Minibinder design against a Mucilaginibacter DUF1801 protein

The site on this DUF1801 domain-containing protein, from an unclassified Mucilaginibacter, posed a problem of mixed chemistry. Methionines, cysteines and aromatic rings lay among lysines, arginines and loops with exposed backbone, so a binder had to cover greasy surface while leaving the polar groups with partners. All structures and outcomes described here were computed, and none was measured.

Target sequence: MEVNEYIQTLPEERQAAVLALHSLILSNDHSVKAKLSPMMGKIMIRYDQGETFKYALAGENKQLTLHCMPIYCNTRLKDKYLALLTGVKVQKGCINFVGKGPLPFEVLADLIAGCAAVDMPSIAARQKEHRQ

Starting binder, 80 residues: MEYYEKIFVDFAEDMIEKIEENPEEYNEEYALNSLKELLRFLVGISDSPREIKRLYEQYDRFKERLKKLFEEIKRRREKQ

Modelled complex:
Amino acid sequence: MEVNEYIQTLPEERQAAVLALHSLILSNDHSVKAKLSPMMGKIMIRYDQGETFKYALAGENKQLTLHCMPIYCNTRLKDKYLALLTGVKVQKGCINFVGKGPLPFEVLADLIAGCAAVDMPSIAARQKEHRQ
Amino acid sequence: MEYYEKIFVDFAEDMIEKIEENPEEYNEEYALNSLKELLRFLVGISDSPREIKRLYEQYDRFKERLKKLFEEIKRRREKQ
């Protein structure tokens, strides 16, 4: 199943928002490729830089969820954008968009552009070096 | 709580909460693999031996919590 086909399987009210977030991620981080993958116990849109997990996006009945690994690796990114994402539920290591309000696309675009500067394969390579 | 340890715990608790809210949408093997993938990533970027030890301890704890959660989900389905 392709990503666009997956988006069409979502509840109608989620399709436009997930498509917009999907496009926003690809437009602001040119280093990633999208695919469907099991994540967080279910199939989601997974975005890899090379072979390294960078983002994940899920459309659910109650919420939209964006996982953003670069903000876990970079405290300055995390602190800046979590403060700017008022009106969304930032819980337990992910960004949950609860409710029916408009999404903060301008802030999210700036967040992804900032995350694009984080090289996830280089971070994963450090993991192998530390173990040796 | 250490910095990357908190990230791991927050991730695992969010996943558990989502599974509890909509258990039919979630798969145990996928959930366990996600914990393992995150553990490997965070252990790899930590510079603290104490933090790495705590990450493995939290992994063992949440792995067991996930297994028990999916056992409970199965029991609930069988009572229907």
């Amino acid at each position: 199943m392709e990503v666009n086909e997956y988006i069409q399987t979502l509840p109608e009210e989620r399709q436009a928002a997930v498509l917009a977030l999907h496009s926003l991620i690809l437009s602001n981080d040119h280093s990633v490729k999208a695919k469907l993958s099991p994540m967080m116990g279910k199939i989601m849109i997974r975005y890899d830089q090379g072979e390294t997990f960078k983002y994940a996006l899920a459309g659910e009945n109650k919420q939209l969820t964006l996982h953003c690994m670069p903000i876990y690796c970079n405290t300055r990114l995390k602190d800046k954008y979590l403060a700017l994402l008022t009106g969304v539920k930032v819980q337990k290591g992910c960004i949950n968009f609860v409710g029916k309000g408009p999404l903060p696309f301008e802030v999210l675009a700036d967040l992804i552009a900032g995350c694009a500067a984080v090289d996830m394969p280089s971070i994963a390579a450090r993991q192998k070096e530390h173990r040796q | 709580m250490e910095y990357y340890e908190k990230i791991f715990v927050d991730f695992a608790e969010d996943m558990i909460e989502k599974i509890e809210e909509n258990p039919e949408e979630y798969n145990e093997e996928y959930a366990l693999n996600s914990l393992k993938e995150l553990l490997r990533f965070l252990v790899g970027i930590s510079d603290s031996p104490r933090e790495i030890k705590r990450l493995y301890e939290q992994y063992d704890r949440f792995k067991e919590r996930l297994k028990k959660l999916f056992e409970e989900i199965k029991r609930r389905r069988e009572k229907q």

The binder met the target mainly through its first two helices and the loop between them. Each variant was made from the best design so far, called the parent, and compared with it.

E37S+F41I altered the second helix, where Glu37 formed a salt bridge with target Arg46 and Phe41 lay against target Met69, Cys73, Met120 and Ile123. The calculation disfavored the variant, and it was dropped. It could not be placed reliably on the target. Serine lacks the charge and isoleucine the broad ring, so either replacement could have been responsible.

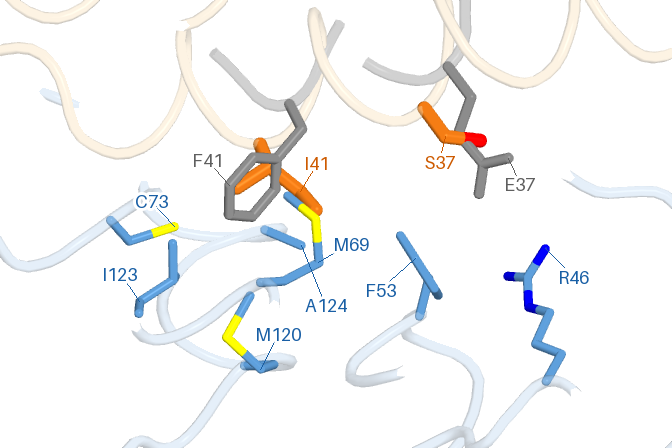
E37S+F41I, with old side chains in gray, new ones in orange and target residues, including Arg46, Met69 and Met120, in blue. Here and below, any dashes link polar atoms that lie close in one sampled model; only those that persist from model to model count as bonds in the text.

D10E+E21D+E37D changed the lengths of three acids. Asp10 rested on target Lys92, Glu21 grazed target Lys62, and Glu37 paired with target Arg46. The replacements were predicted to be tolerated, and the parent stayed. Keeping the charges may have helped, but the variant's binding geometry was uncertain, which made this weak evidence.

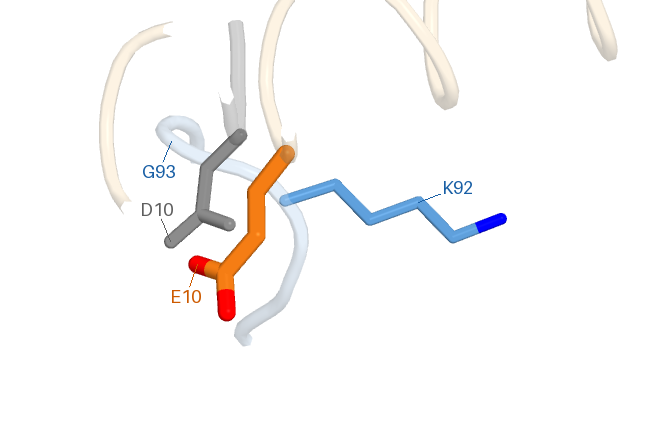
D10E beside target Lys92 and Gly93.

In Y3F+Y26R+L38Q, the best-connected old residue was Tyr26, in the loop, which lay along target Met40, Gly41 and Lys42 and hydrogen-bonded to target Glu60. Tyr3 only brushed target Tyr72, Thr75 and Lys78, and Leu38 brushed target Met69. Predicted affinity rose, and this became the parent. Arg26 kept contact with target Gly41 and Lys42, hydrogen-bonded to the Met40 backbone and formed a salt bridge with Glu60, which plausibly outweighed having the like charge of Lys42 nearby. Phe3 and Gln38 made little or no contact, though their share was not tested separately.

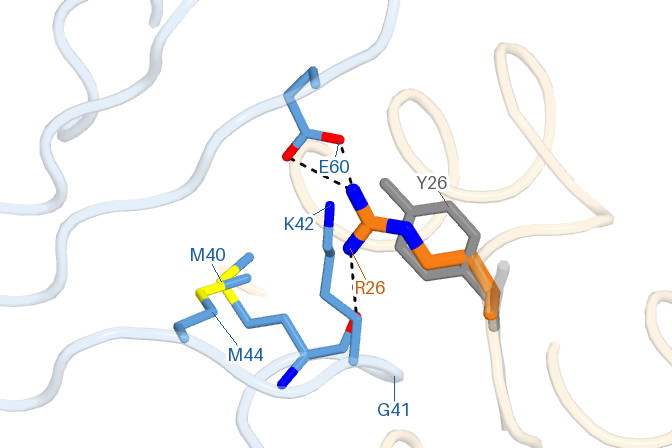
Y26R among target Met40, Gly41, Lys42 and Glu60.

E13Q+E25R removed two acids: Glu13, at the fringe of target Lys92, and Glu25, which paired with target Lys42 but sat close to target Glu60. A large predicted loss followed, and the parent was retained. No dependable pose emerged. Arginine might have suited Glu60, but it may also have crowded positive charge around the target's Lys42 and the binder's own Arg26.

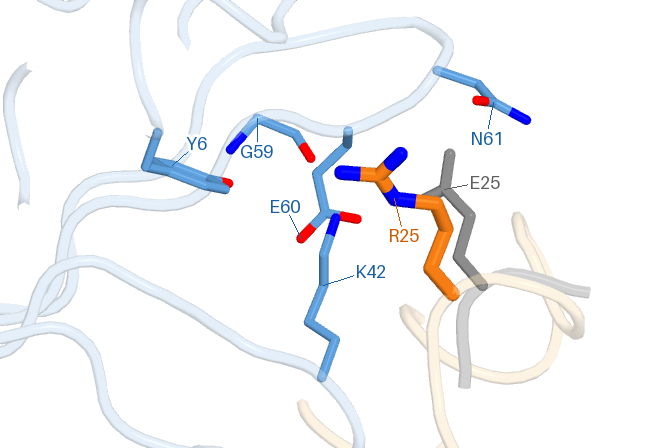
E25R laid onto the parent's pose, near target Lys42 and Glu60.

D10N+F11H+D14Q changed one face of the first helix. Asp10 touched target Tyr72 and Lys92, Phe11 touched target Met40, and Asp14 hydrogen-bonded to target Tyr72 and contacted Cys94. The modelled interaction got much weaker, and the variant, which had no settled placement, was discarded. Neutralizing acids near a lysine and setting a more polar ring against a methionine were both plausible costs.

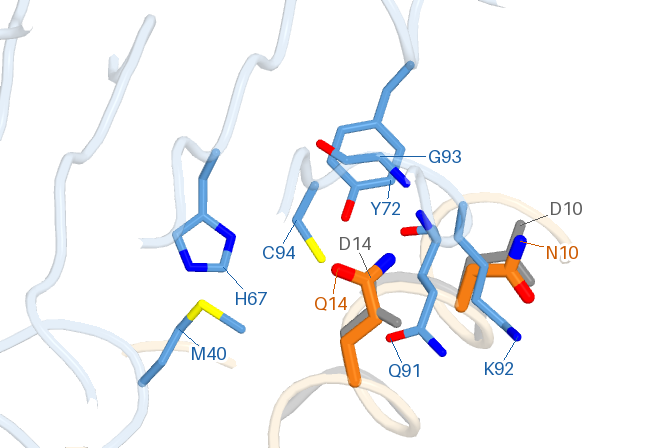
D10N and D14Q laid onto the parent's pose, near target Tyr72, Lys92 and Cys94.

E13P+E24D+D47S involved peripheral residues. Glu13 and Asp47 just reached target Lys92 and Arg131, respectively, and Glu24 had no lasting partner. The set was predicted to be severely damaging and was not kept. Its pose was unresolved, and such light contacts hardly explained the loss. Proline, which lacks a backbone NH, may have disrupted the first helix.

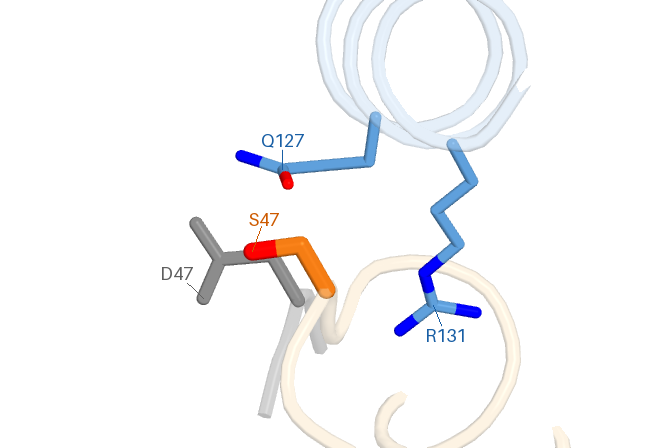
D47S laid onto the parent's pose, near target Gln127 and Arg131.

D10A+M15Y+I45V replaced Asp10, against target Tyr72 and Lys92, Met15, against target Met40, and Ile45, against target Ala124. Predicted affinity fell sharply, leaving the parent in place. Without a trustworthy pose the cause stayed open. Alanine gave up an acid near a lysine, and a rigid tyrosine may have fitted poorly where methionine could flex.

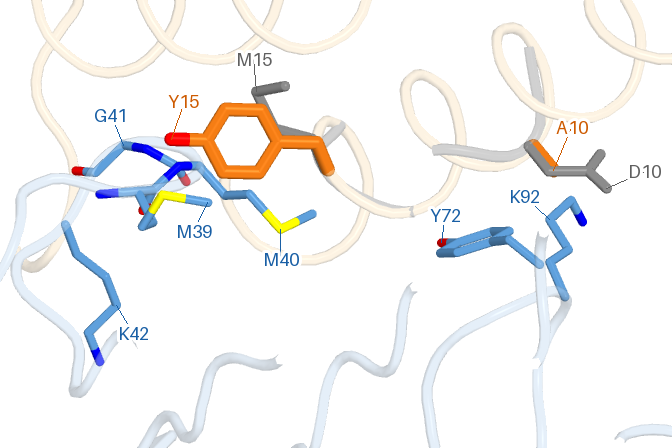
D10A and M15Y laid onto the parent's pose, near target Met40, Tyr72 and Lys92.

F11W+D14L returned to Phe11, on target Met40, and Asp14, which contacted target Tyr72 and Cys94. The calculation strongly favored the pair, and it became the parent. Trp11 spread across target Met39, Met40 and Phe53, while Leu14 lay on target Met40, Gln91 and Cys94. Binder Asp10 gained a hydrogen bond to target Tyr72, and binder Glu21 gained hydrogen bonds to target Lys62 and Gln91. Burying more nonpolar surface probably drove the gain, which came despite the loss of binder Glu37's salt bridge.

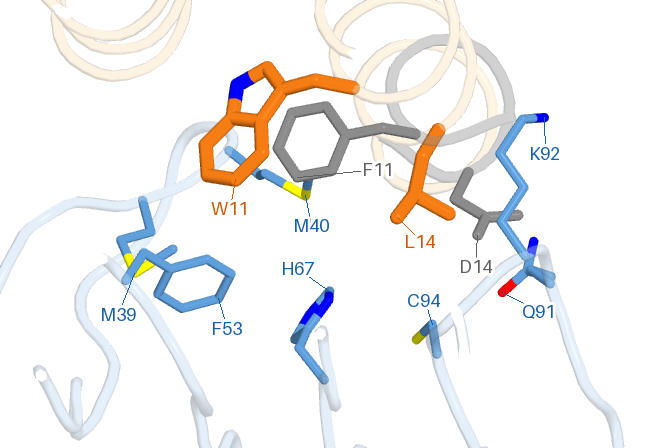
F11W+D14L against target Met39, Met40, Phe53 and Cys94.

F3R+W11F+R26Y changed Phe3, which skimmed target Ile123 and Arg126, and undid two earlier replacements: Trp11, on the target's methionines and Phe53, and Arg26, paired with target Glu60. The result was a large predicted loss, so the parent stood. Phe11 no longer reached target Phe53, Tyr26 gave up the salt bridge and the bond to the target's Met40 backbone, and Arg3 found no stable partner. This supported the value of Trp11 and Arg26 without separating them. Binder Glu37's salt bridge returned, evidently too little to compensate.

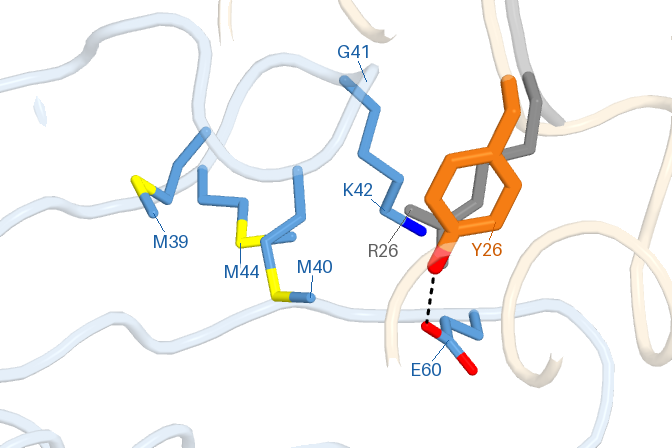
R26Y beside target Met40, Gly41, Lys42 and Glu60.

D10T+E21L+S46H replaced Asp10, now hydrogen-bonded to target Tyr72 beside Lys92, and Glu21, which paired with target Lys89 and bonded to Gln91 and Lys62. Ser46 had no consistent contact. The variant was heavily disfavored by the calculation and set aside. Its position on the target was uncertain, but removing two acids that faced lysines offered a likely explanation.

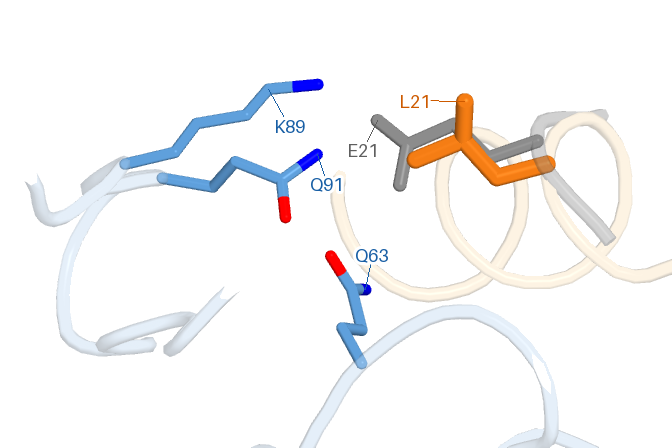
E21L laid onto the parent's pose, near target Gln63, Lys89 and Gln91.

E17K+E21P acted on Glu17 and Glu21, which formed salt bridges with target Lys92 and Lys89, respectively, and both hydrogen-bonded to target Gln91. Predicted affinity dropped steeply, and neither replacement was kept. No convincing complex was obtained. Lys17 would have faced a like charge, while Pro21 removed an acid and could have distorted the end of the helix.

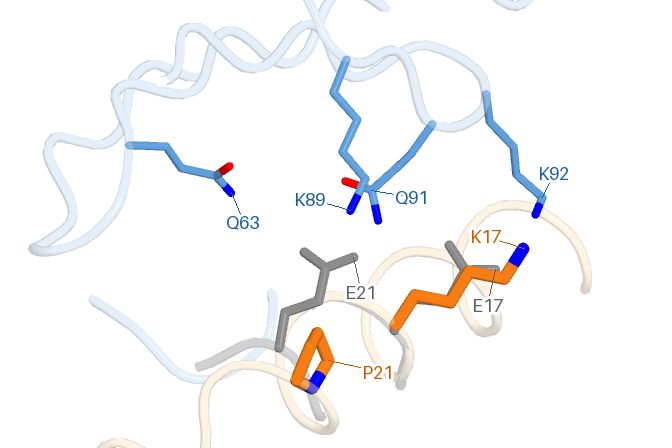
E17K+E21P laid onto the parent's pose, near target Lys89, Gln91 and Lys92.

D10G+E21F+N22Q changed Asp10, at target Tyr72 and Lys92, Glu21, at target Lys89 and Gln91, and Asn22, which hydrogen-bonded to target Glu60 and Asn61. The modelled interaction became far weaker, and the parent remained. The pose was again undetermined. The same two acids were lost as in D10T+E21L+S46H, and glycine may also have loosened the helix.

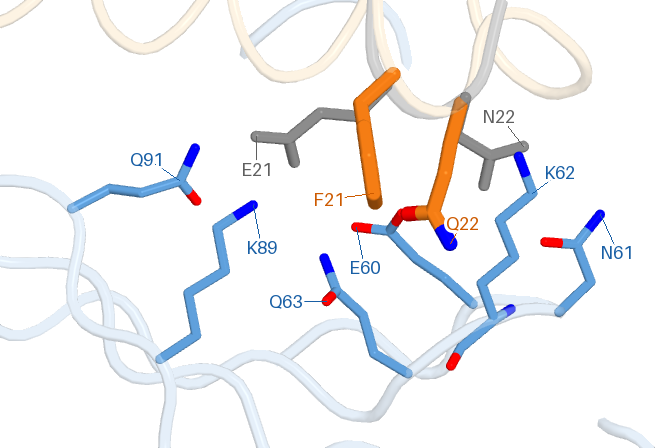
E21F and N22Q laid onto the parent's pose, near target Glu60, Asn61, Lys89 and Gln91.

I45V alone shortened the residue resting on target Ala124. It was predicted to be tolerated, with no clear change, and was not adopted. Val45 merely grazed target Lys128, while binder Glu51 picked up a salt bridge with target Arg131. Isoleucine apparently contributed little, suggesting that the earlier loss with D10A+M15Y+I45V came from the other replacements, although the parent had since changed.

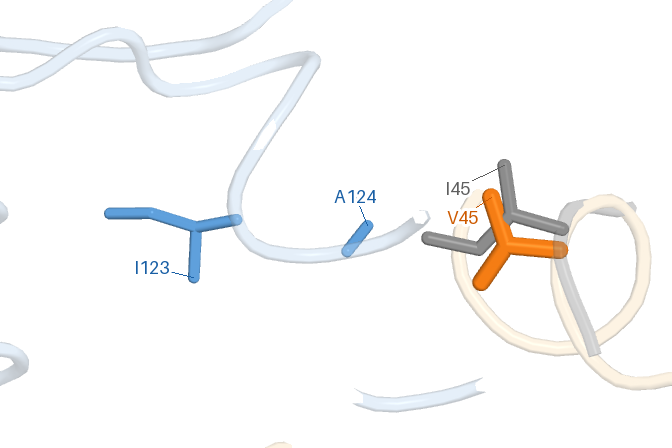
I45V beside target Ile123 and Ala124.

D10Q+M15F+I19W replaced Asp10, at target Tyr72 and Lys92, along with Met15, which lay on target Met40, and Ile19, which barely reached it. The calculation found this highly damaging, and the variant was dropped. It had no reliable pose. Two new rings may have overfilled the space around target Met40, and the acid at position 10 was missing once more.

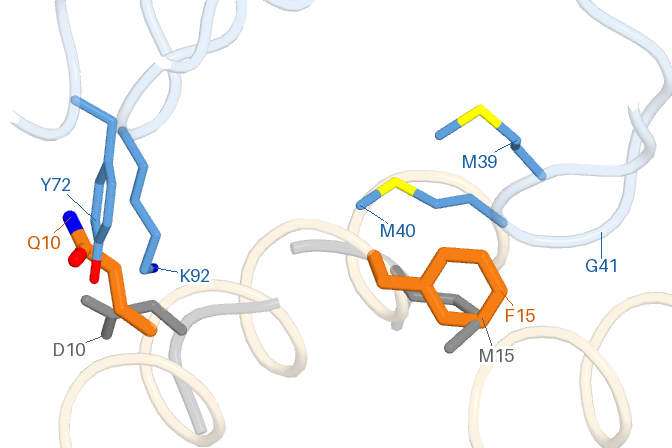
D10Q and M15F laid onto the parent's pose, near target Met40, Tyr72 and Lys92.

I45Y, also made alone, put a ring in place of the isoleucine on target Ala124. It was predicted to be advantageous and became the parent. Tyr45 covered both Ala124 and Ala125 of the target, and binder Phe41 also came against Ala124. Small alanines leave a helix surface open, so the larger side chain probably filled space that isoleucine and valine could not.

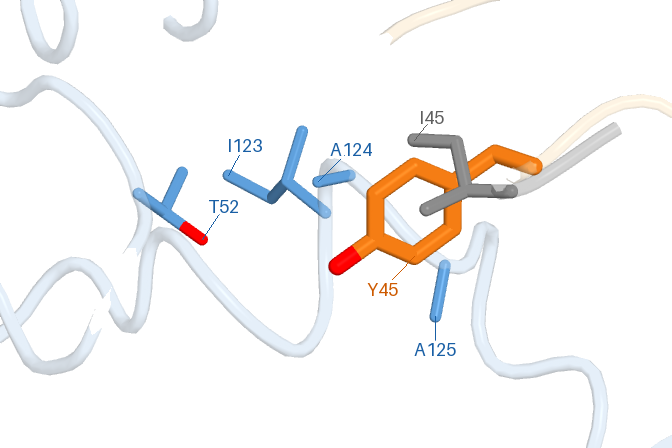
I45Y against target Ile123, Ala124 and Ala125.

E13D+L14D+K18N shortened Glu13, at the edge of target Lys92, and replaced Leu14, on target Met40, Gln91 and Cys94. Lys18 had touched target Cys94 and hydrogen-bonded to Thr65, Gln91 and Asn96. The variant gave a predicted gain and was carried forward. The pose shifted, and Asp14 hydrogen-bonded to target Tyr72 and to the backbone of Lys92, Gly93 and Cys94. Binder Asp10 and Asp13 both formed salt bridges with target Lys92, while Asn18 kept only the bond to target Gln91. A short carboxylate suits a loop's backbone NH groups, and these bonds may have repaid the lost leucine packing. Asp14 had lacked them in earlier parents, so its value probably depended on the accompanying replacements and the new pose.

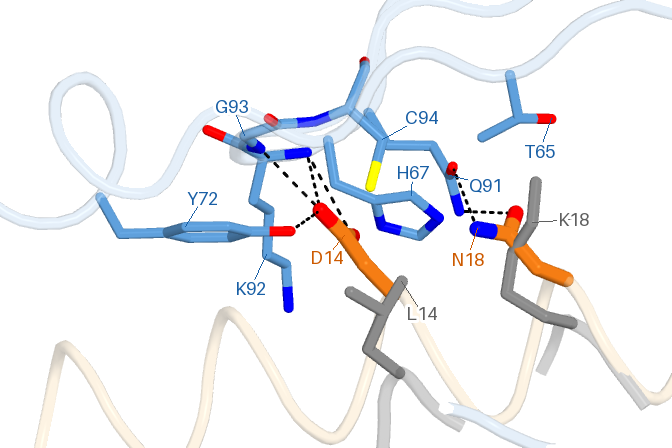
L14D and K18N near target Tyr72, Gln91, Lys92, Gly93 and Cys94.

D14S+E37L+Y45F changed Asp14, with its bonds to that target loop, Glu37, again paired with target Arg46, and Tyr45, which now lay on target Pro121, Ile123 and Ala124 and hydrogen-bonded to the Met120 and Pro121 backbone. Predicted affinity fell a long way, and the parent was kept. The variant could not be positioned with confidence. Two carboxylates and the tyrosine hydroxyl disappeared together, so their individual importance remained unknown.

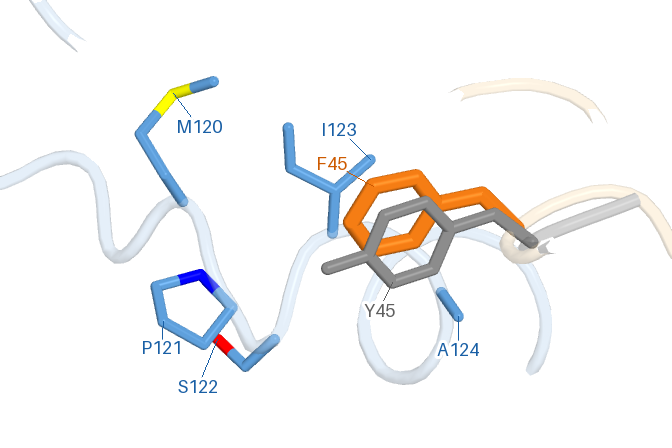
Y45F laid onto the parent's pose, near target Met120, Pro121 and Ala124.

The best design overall carried Y3F+F11W+E13D+K18N+Y26R+L38Q+I45Y, with position 14 back at its original aspartate. The calculation favored it strongly over the start and modelled its interface with confidence.

Its sequence: MEFYEKIFVDWADDMIENIEENPEERNEEYALNSLKEQLRFLVGYSDSPREIKRLYEQYDRFKERLKKLFEEIKRRREKQ

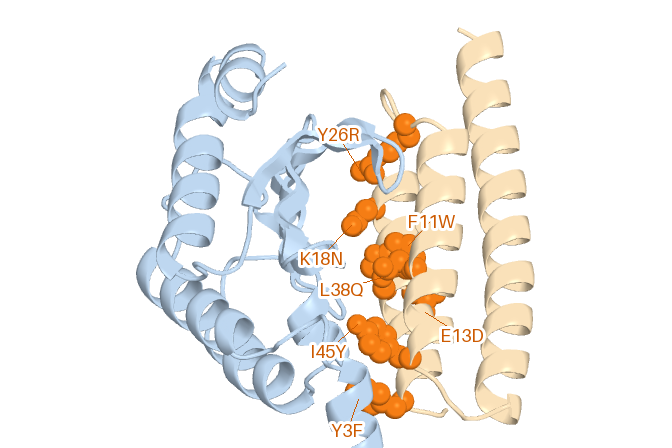
The whole final complex, with the target in pale blue, the binder in pale orange and side chains that differ from the start as orange spheres.

For this target, the predictions favored large aromatic side chains on the nonpolar surfaces: binder Trp11, which ended against target Met40, Met69 and Tyr72, Phe41 against target Thr52 and Met120, and Tyr45 by target Ala124. Only the tyrosine's benefit was shown in isolation. They also favored acids at binder positions 10, 13, 17 and 21, facing target Lys89 and Lys92, and an arginine at 26 bridging target Glu60 and the Met40 backbone. Position 14 accommodated either leucine for packing or, in the shifted pose, aspartate bonded to the target's loop.

The predictions disfavored variants that removed or reversed the acids facing the target's lysines, put proline or glycine in the first helix, or exchanged binder Met15 for a ring. Those warnings all came from combined replacements, so they applied more firmly to each set than to any one residue.